Scientist: The target is a type II toxin-antitoxin system RelE/ParE family toxin from a Planctomycetota bacterium. The site mixes greasy side chains with charged ones across helices and strands. How can a nanobody cover the former without stranding the latter away from water?

The target sequence: MYKVGVAQQAEKFIRKQDKRVQRQIINKIRGLSENPRPQVCKKLQGYKELYRIPSGNYRIVYTIAEKKLLVFVVRTAHRKDIYKRLDR

The starting nanobody: QVQLVETGGGLVQPGGSLRLSCAASGFLFEFRAMGWARQVPGKGLEWVSYIDSTGTTTYQDSVKGRFTISRDNAKSTVYLQMNSLKPEDTAVYYCATSGPDNPDPPGFVSWGQGTQVTVSS

The predicted pose of the binder on its target:
């Protein structure tokens, strides 16, 4: 079972959403603890070790540190915005 | 914007019990480790107990078997049940949480204001 970290900017984004959206996104993030590569995940090309999963109209971008059993959520955004200023 | 508010301290006789609570806000509680530390009069700050996001607990040897840490993610609250209290447990007890970038203890970066626990006849 993986531990989950959430970057400050992703945390702020999630906390600004309606409670229903917050719960939806948090439920998806929690699921990464049990399976960090669910069937719907995609590895992002052009970036080392970045993965993405959907949550409705939102996207969750994260890394996996296999040796540490750690999933780190780097960004959460609306699907139309997820690649804006996505840098390392 | 991170806020940790401790309650439940007070005066109790040796052998008595207290339950400390720490209400947390301003962060995603369920993904952070939580812990308790104490400032004993005339000594430095020492760790008492912590609980990680998976529910795994760790205790200082002097409190094992007497203290129980727990968390309620739905209420964003961590608890410390203190039984069989001794005069040596007299301290200001602080709640703490890890940072967003390091969910594991002992990387605690935010602290509450503390609550006084006094064990005396």
């Amino acid at each position: 079972m993986y531990k989950v970290g959430v970057a400050q900017q992703a945390e702020k984004f999630i906390r600004k959403q309606d409670k229903r959206v917050q719960r939806q996104i948090i439920n998806k993030i929690r699921g990464l603890s049990e399976n960090p590569r669910p069937q719907v995940c995609k590895k992002l090309q052009g970036y080392k070790e970045l993965y993405r999963i959907p949550s409705g109209n939102y996207r969750i971008v994260y890394t996996i540190a296999e040796k540490k059993l750690l999933v780190f959520v780097v960004r959460t955004a609306h699907r139309k915005d997820i690649y804006k200023r996505l840098d390392r | 914007q991170v806020q940790l508010v401790e309650t439940g301290g007070g005066l109790v006789q040796p052998g008595g019990s207290l339950r400390l609570s720490c209400a947390a806000s301003g962060f995603l509680f369920e993904f952070r480790a939580m812990g308790w530390a104490r400032q004993v009069p005339g000594k430095g700050l020492e760790w008492v107990s912590y609980i990680d996001s998976t529910g795994t607990t760790t205790y200082q040897d002097s409190v094992k078997g007497r203290f129980t840490i727990s968390r309620d993610n739905a209420k964003s609250t961590v608890y410390l049940q203190m039984n069989s209290l001794k005069p040596e447990d007299t301290a200001v007890y602080y709640c703490a949480t890890s940072g967003p970038d390091n969910p594991d203890p002992p990387g605690f970066v935010s602290w509450g204001q503390g609550t006084q626990v006094t064990v005396s006849s």

Colleague: All the structures and binding effects here are computed, judged by how a structure prediction model rates the interface, and none is measured. Numbering runs sequentially along each chain, without an antibody scheme.

Scientist: The first mutant changes the binder's CDR3: Asp101 to Leu and Asp104 to Gln. What happens?

Colleague: Asp101 grazes target Ala7, Gln8 and Phe72, and Asp104 forms a salt bridge with target Lys3. Replacing both is predicted to weaken binding. No reliable pose emerges, but losing negative charge near a lysine may contribute.

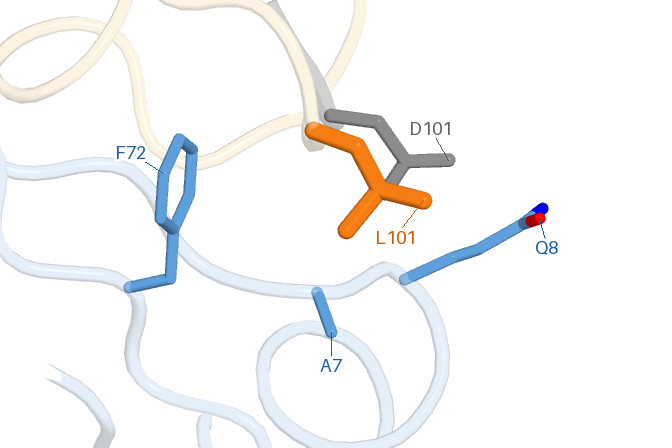
Asp101 to Leu, with the old side chain gray, the new one orange, and target Ala7, Gln8 and Phe72 blue. Here and below, any dashes link polar atoms that lie close in one sampled model; some don't hold up in repeat predictions, and the text doesn't count them.

Scientist: Back on the starting design, what about Ser53 to Thr, Gly99 to Ser and Asp104 to Glu?

Colleague: Ser53, in CDR2, brushes the target lysine that Asp104 pairs with, while Gly99 has no steady partner. The predicted gain is large, making this the running best. Thr53 hydrogen-bonds to the target backbone at Val4, and Asp101 does so at Gln8. Glu104 only skims the target, and both it and binder Asp52 now lack salt bridges to target Lys3. The new bonds may outweigh those bridges, though no swap is isolated.

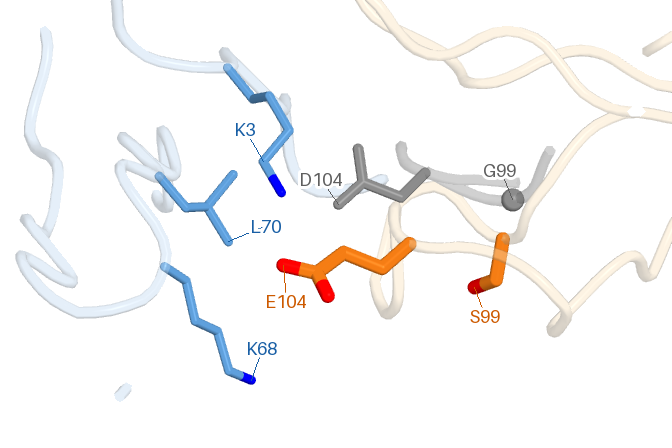
Asp104 to Glu and Gly99 to Ser, with target Lys3, Lys68 and Leu70.

Scientist: And returning Thr53 to Ser, with Pro103 to Leu and Phe108 to Gly?

Colleague: Thr53 holds that backbone bond, Pro103 rests on target Phe72, and Phe108 makes no lasting contact. This mutant scores far below the running best. Its placement is uncertain; losing proline's rigidity and phenylalanine's bulk could unsettle CDR3.

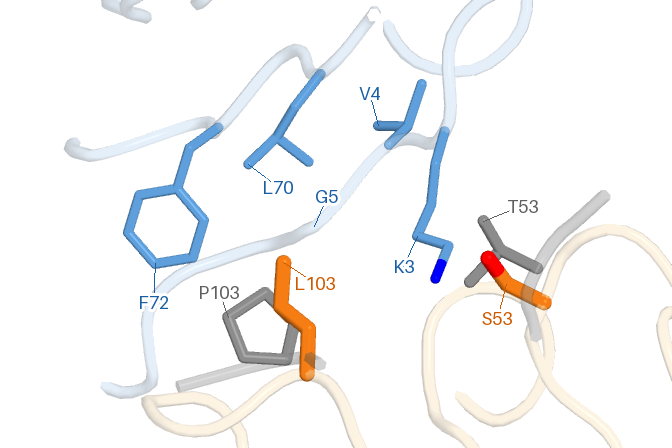
Pro103 to Leu and Thr53 to Ser, with target Lys3, Val4, Leu70 and Phe72.

Scientist: What of Gly26 to Ser and Leu28 to Arg in CDR1, plus Thr54 to Val?

Colleague: Gly26's backbone bonds to target Arg15. Leu28 lies against target Glu11, Ile14 and Arg15, its backbone bonding to the glutamate, and Thr54 leans on target Lys3. The modelled interaction gets much weaker, with no dependable pose. Arginine plausibly suits neither the greasy isoleucine nor the positive charge beside it.

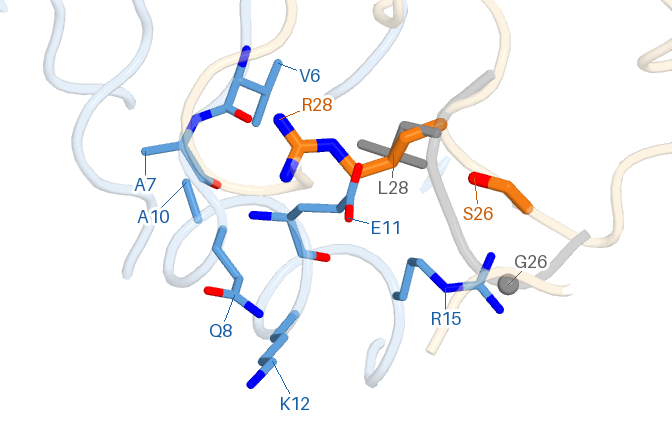
Leu28 to Arg and Gly26 to Ser, overlaid on the earlier pose, with target Val6, Glu11 and Arg15.

Scientist: How about Asp101 to Glu with Gly107 to Leu?

Colleague: Asp101 bonds to the backbone of target Gln8; Gly107 has no stable contact. A large predicted loss follows, and the pose is unresolved. Either that bond suffers or leucine strains the loop, perhaps both.

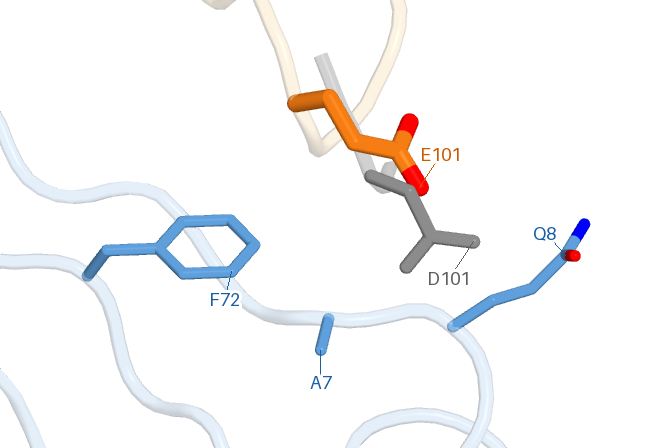
Asp101 to Glu, with target Ala7, Gln8 and Phe72.

Scientist: And Leu28 to Phe, Ala33 to Gly and Thr54 to Val?

Colleague: Leu28 sits on the target helix around Ile14, Thr54 meets target Lys3, and Ala33 has no regular partner. These swaps are predicted to improve binding, and all carry forward. Phe28 keeps leucine's contacts and also reaches target Ile26, while Val54 stays on the lysine. Binder Arg32 loses its salt bridge to target Glu11, but the ring's wider nonpolar coverage may compensate.

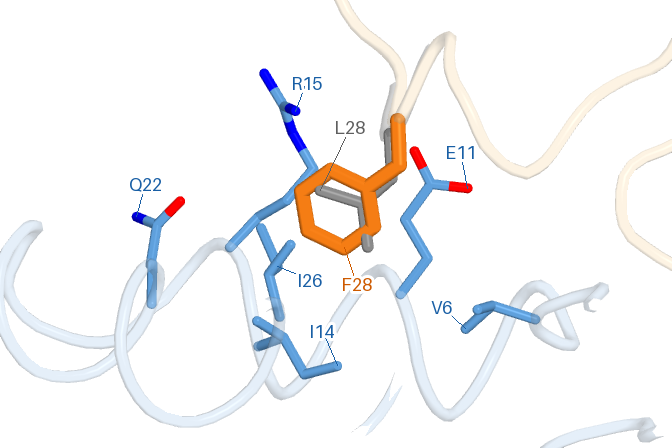
Leu28 to Phe, with target Glu11, Ile14, Arg15 and Ile26.

Scientist: What do Phe27 to Asn, Phe28 to Ala and Glu30 to Asp do?

Colleague: Phe27 grazes target Glu11 and Arg15, Phe28 spans both isoleucines, and Glu30 pairs with target Arg30. Predicted binding weakens sharply. There is no trustworthy pose, but smaller side chains probably leave the patch uncovered and the arginine harder to reach.

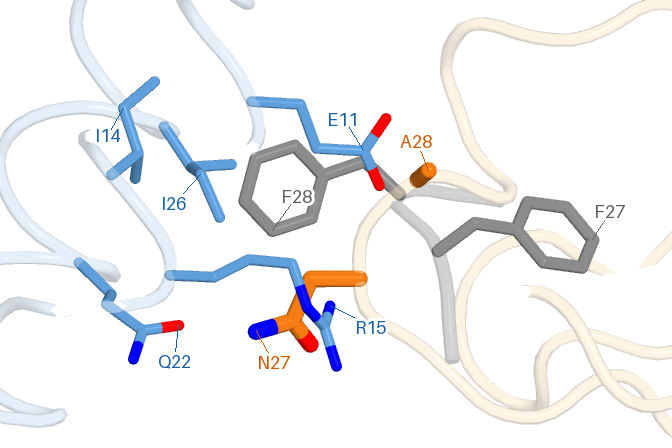
Phe28 to Ala and Phe27 to Asn, overlaid on the earlier pose, with target Glu11, Ile14, Arg15 and Ile26.

Scientist: And Gly26 to Tyr, Phe27 to Tyr and Pro100 to Gln?

Colleague: Gly26 and Phe27 lightly touch target Glu11 and Arg15, and Pro100 rests against target Gln8. The mutant scores below the running best. Tyr26 finds no steady partner, yet Tyr27 adds packing and bonds to target Gln22, and Gln100 bonds to target Glu11 and the Val6 backbone. Phe28 loses its backbone bond to that glutamate, so the new bonds may come at the expense of a more useful one.

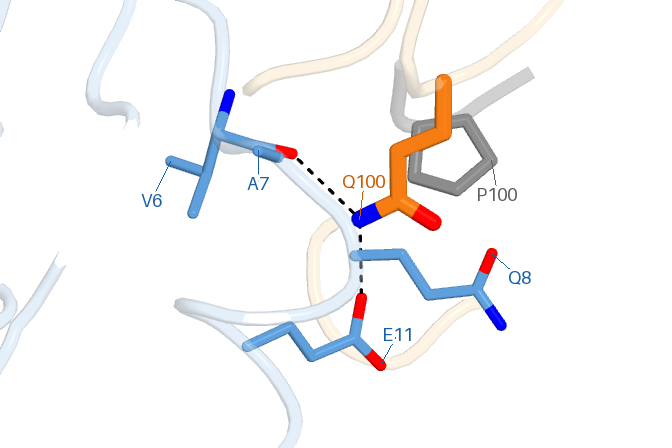
Pro100 to Gln, with target Val6, Ala7, Gln8 and Glu11.

Scientist: What about Phe28 to Tyr and Thr53 to Tyr?

Colleague: Phe28 covers the helical patch, while Thr53 now just brushes target Lys3 and Val4. The pair is predicted to impair binding severely, leaving no clear pose. A hydroxyl at 28 may be costly to bury, and a ring at 53 may crowd the strand.

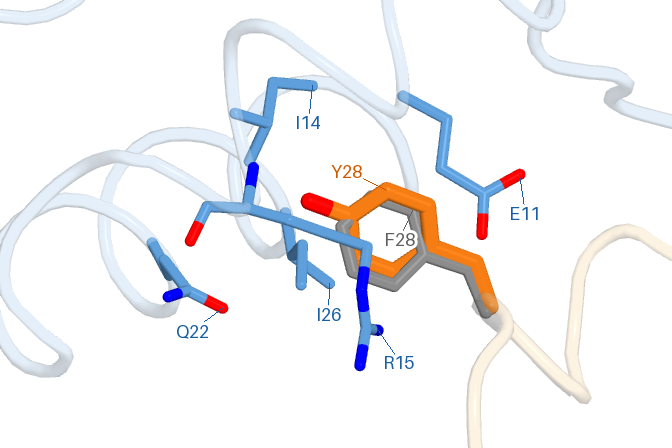
Phe28 to Tyr, overlaid on the earlier pose, with target Ile14, Arg15 and Ile26.

Scientist: Suppose Phe28 to Tyr comes with Phe31 to Tyr and Pro103 to Leu?

Colleague: Alongside Phe28's patch, Phe31 nestles among target Val4, Val6, Ile26, Ile29 and Arg30. Pro103 contacts target Gly5, Leu70 and Phe72. The predicted loss is large and the placement unreliable. Hydroxyls in such greasy surroundings are a plausible cause, though the proline swap could also matter.

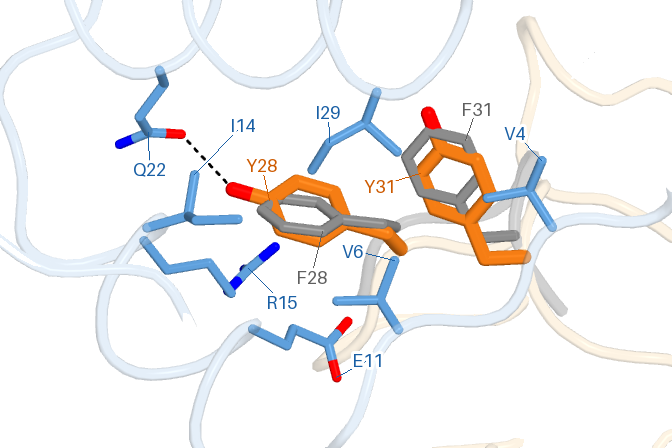
Phe31 to Tyr and Phe28 to Tyr, with target Val4, Val6, Ile14 and Ile29.

Scientist: And Gly26 to Glu with Glu30 to Gln?

Colleague: Gly26 skims target Glu11 and Arg15, and Glu30 bridges to target Arg30. The modelled interaction becomes far weaker. Glu26 gains a salt bridge to target Arg15, but neutral Gln30 hardly engages the target. Apparently one ion pair cannot simply replace another.

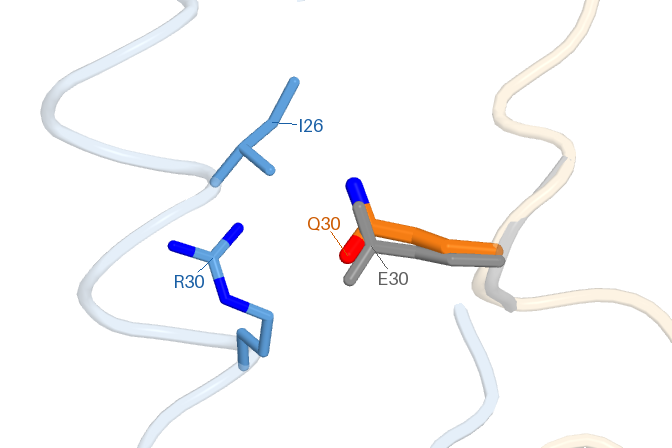
Glu30 to Gln, with target Ile26 and Arg30.

Scientist: How do Phe27 to Asn, Thr53 to Phe and Asp101 to Ala fare?

Colleague: Phe27 and Thr53 make glancing contacts with helix and strand respectively, and Asp101 bonds to target Gln8's backbone. This scores far below the running best, without a convincing pose. Alanine cannot make that bond, and a ring at 53 may again be too bulky.

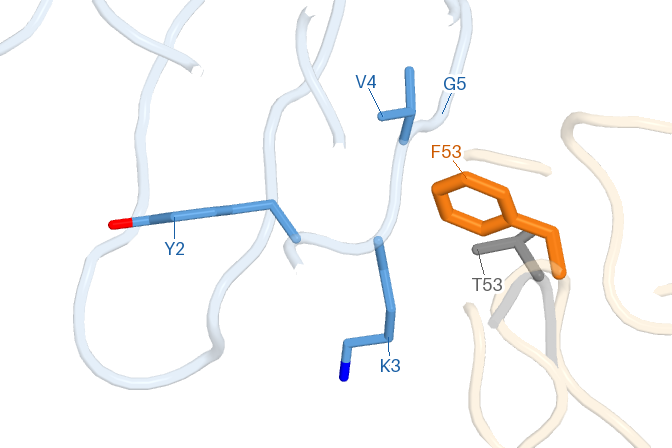
Thr53 to Phe, overlaid on the earlier pose, with target Tyr2, Lys3, Val4 and Gly5.

Scientist: What about Asp101 to Glu, this time with Pro106 to Gly?

Colleague: Asp101 has the same backbone bond, and Pro106 no persistent contact. The pair is predicted to strengthen binding greatly and becomes the running best. Glu101 lies against target Phe72, which Pro103 leaves. Pro100 moves from target Gln8 onto Gly5 and Val6, and Phe27's backbone bonds to target Arg15. Since Glu101 also appears in a heavy predicted loss alongside Leu107, context matters; glycine may let the loop resettle.

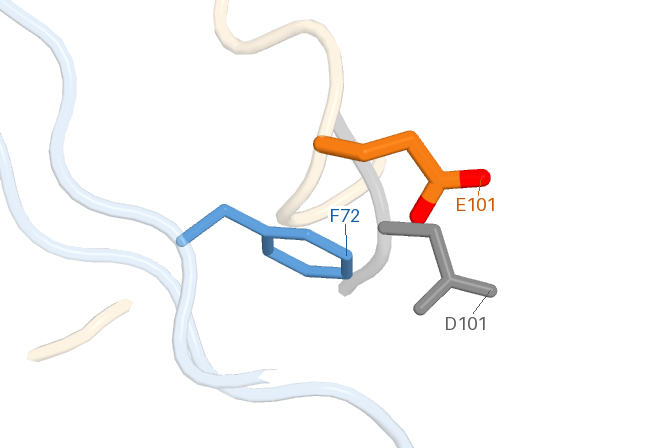
Asp101 to Glu beside target Phe72, with the old binder overlaid on the new pose.

Scientist: From there, Phe28 to Leu, Thr53 to Asp and Glu101 to Asn?

Colleague: Phe28 reaches target Ile26, Thr53 again bonds to target Val4's backbone, and Glu101 meets target Phe72. A steep predicted loss results. With the pose uncertain, reduced packing and a charge pressed against the strand are only possible explanations.

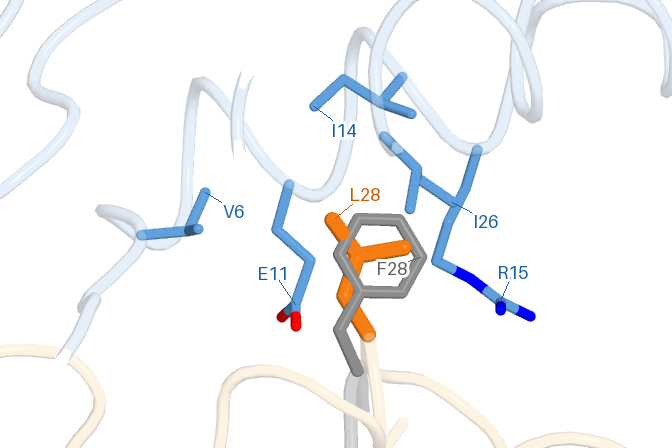
Phe28 to Leu, with target Glu11, Ile14, Arg15 and Ile26.

Scientist: And Gly26 to Ala with Phe27 to Gly?

Colleague: Gly26 brushes target Glu11 and Arg15, and Phe27's backbone bonds to that arginine. The modelled interaction weakens greatly. Ala26 has no steady contact, Gly27's backbone bonds to the glutamate instead, and Phe28 adds target Val6. These contacts hardly explain so large a drop; CDR1 may lose its preferred shape.

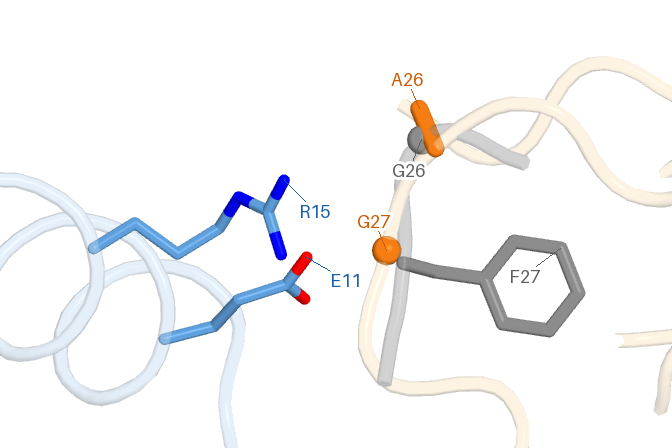
Phe27 to Gly and Gly26 to Ala, with target Glu11 and Arg15.

Scientist: What about Phe28 to Leu and Phe31 to Leu?

Colleague: Together the rings cover target Val4, Val6, Ile14, Ile26 and Ile29. The leucines score far below them. Leu28 misses target Ile26, Leu31 keeps only that residue, and the pose shifts. Binder Arg32 and Asp52 regain their salt bridges and Pro100 gains a backbone bond, but Phe27 and Thr53 lose their hydrogen bonds. Greasiness alone seems insufficient without the rings' size and shape.

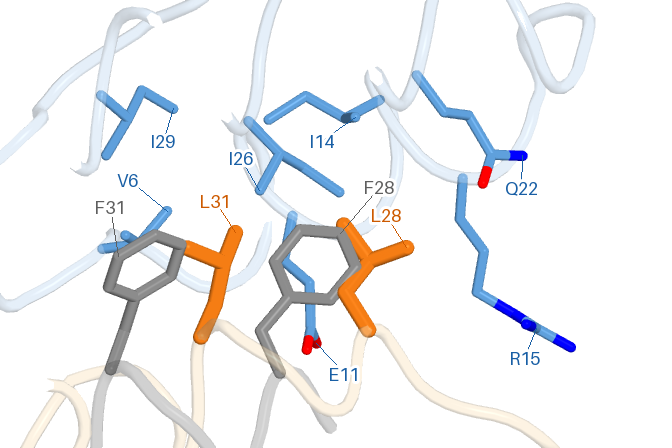
Phe31 to Leu and Phe28 to Leu, with target Val6, Ile14, Ile26 and Ile29.

Scientist: And Gly26 to Pro with Val54 to Ile?

Colleague: Gly26 grazes target Glu11 and Arg15, while Val54 rests on target Met1 and Lys3. This is a predicted loss. Pro26's backbone bonds to the arginine and Ile54 keeps valine's partners, so the contacts offer no explanation.

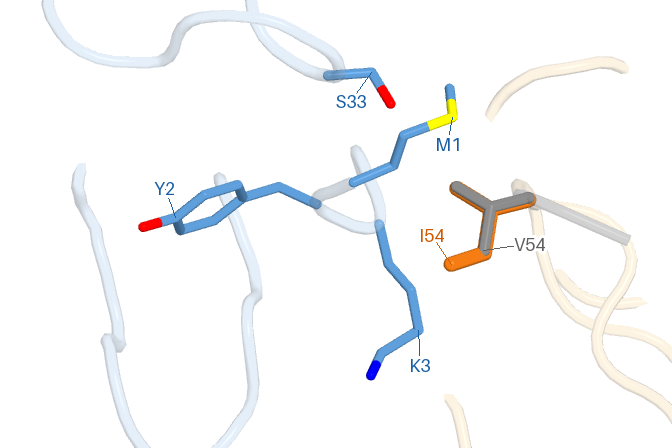
Val54 to Ile, with target Met1, Tyr2, Lys3 and Ser33.

Scientist: Which design comes out best overall?

Colleague: The one combining Leu28 to Phe, Ala33 to Gly, Ser53 to Thr, Thr54 to Val, Gly99 to Ser, Asp101 to Glu, Asp104 to Glu and Pro106 to Gly. Its interface is confidently modelled, and it scores far above the start.

Its sequence: QVQLVETGGGLVQPGGSLRLSCAASGFFFEFRGMGWARQVPGKGLEWVSYIDTVGTTTYQDSVKGRFTISRDNAKSTVYLQMNSLKPEDTAVYYCATSSPENPEPGGFVSWGQGTQVTVSS

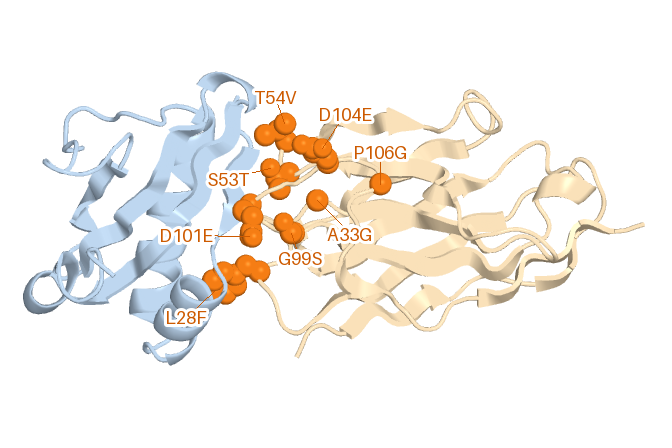
The final complex, with the target pale blue, the binder pale orange, and side chains that differ from the start as orange spheres.

Scientist: So what does this target want from a binder?

Colleague: The predictions favor phenylalanines at binder positions 28 and 31 over the target's valines and isoleucines, flanked by Glu30 pairing with target Arg30 and by CDR1 backbone bonds to target Glu11 and Arg15. In CDR2 they favor small, hydrogen-bonding Thr53 against target Val4's backbone, with compact Val54 beside it. In CDR3, Pro100, Glu101 and Pro103 cover the target's strands around Val6, Leu70 and Phe72, while Asn102 bonds to target Lys68.

Because the swaps come in groups, individual preferences remain inferences. Still, the predictions argue against shrinking the two rings or adding hydroxyls to them, putting bulk or charge at 53, and shortening or neutralizing Glu30. Nor do they favor extra salt bridges or hydrogen bonds that come at the cost of this core.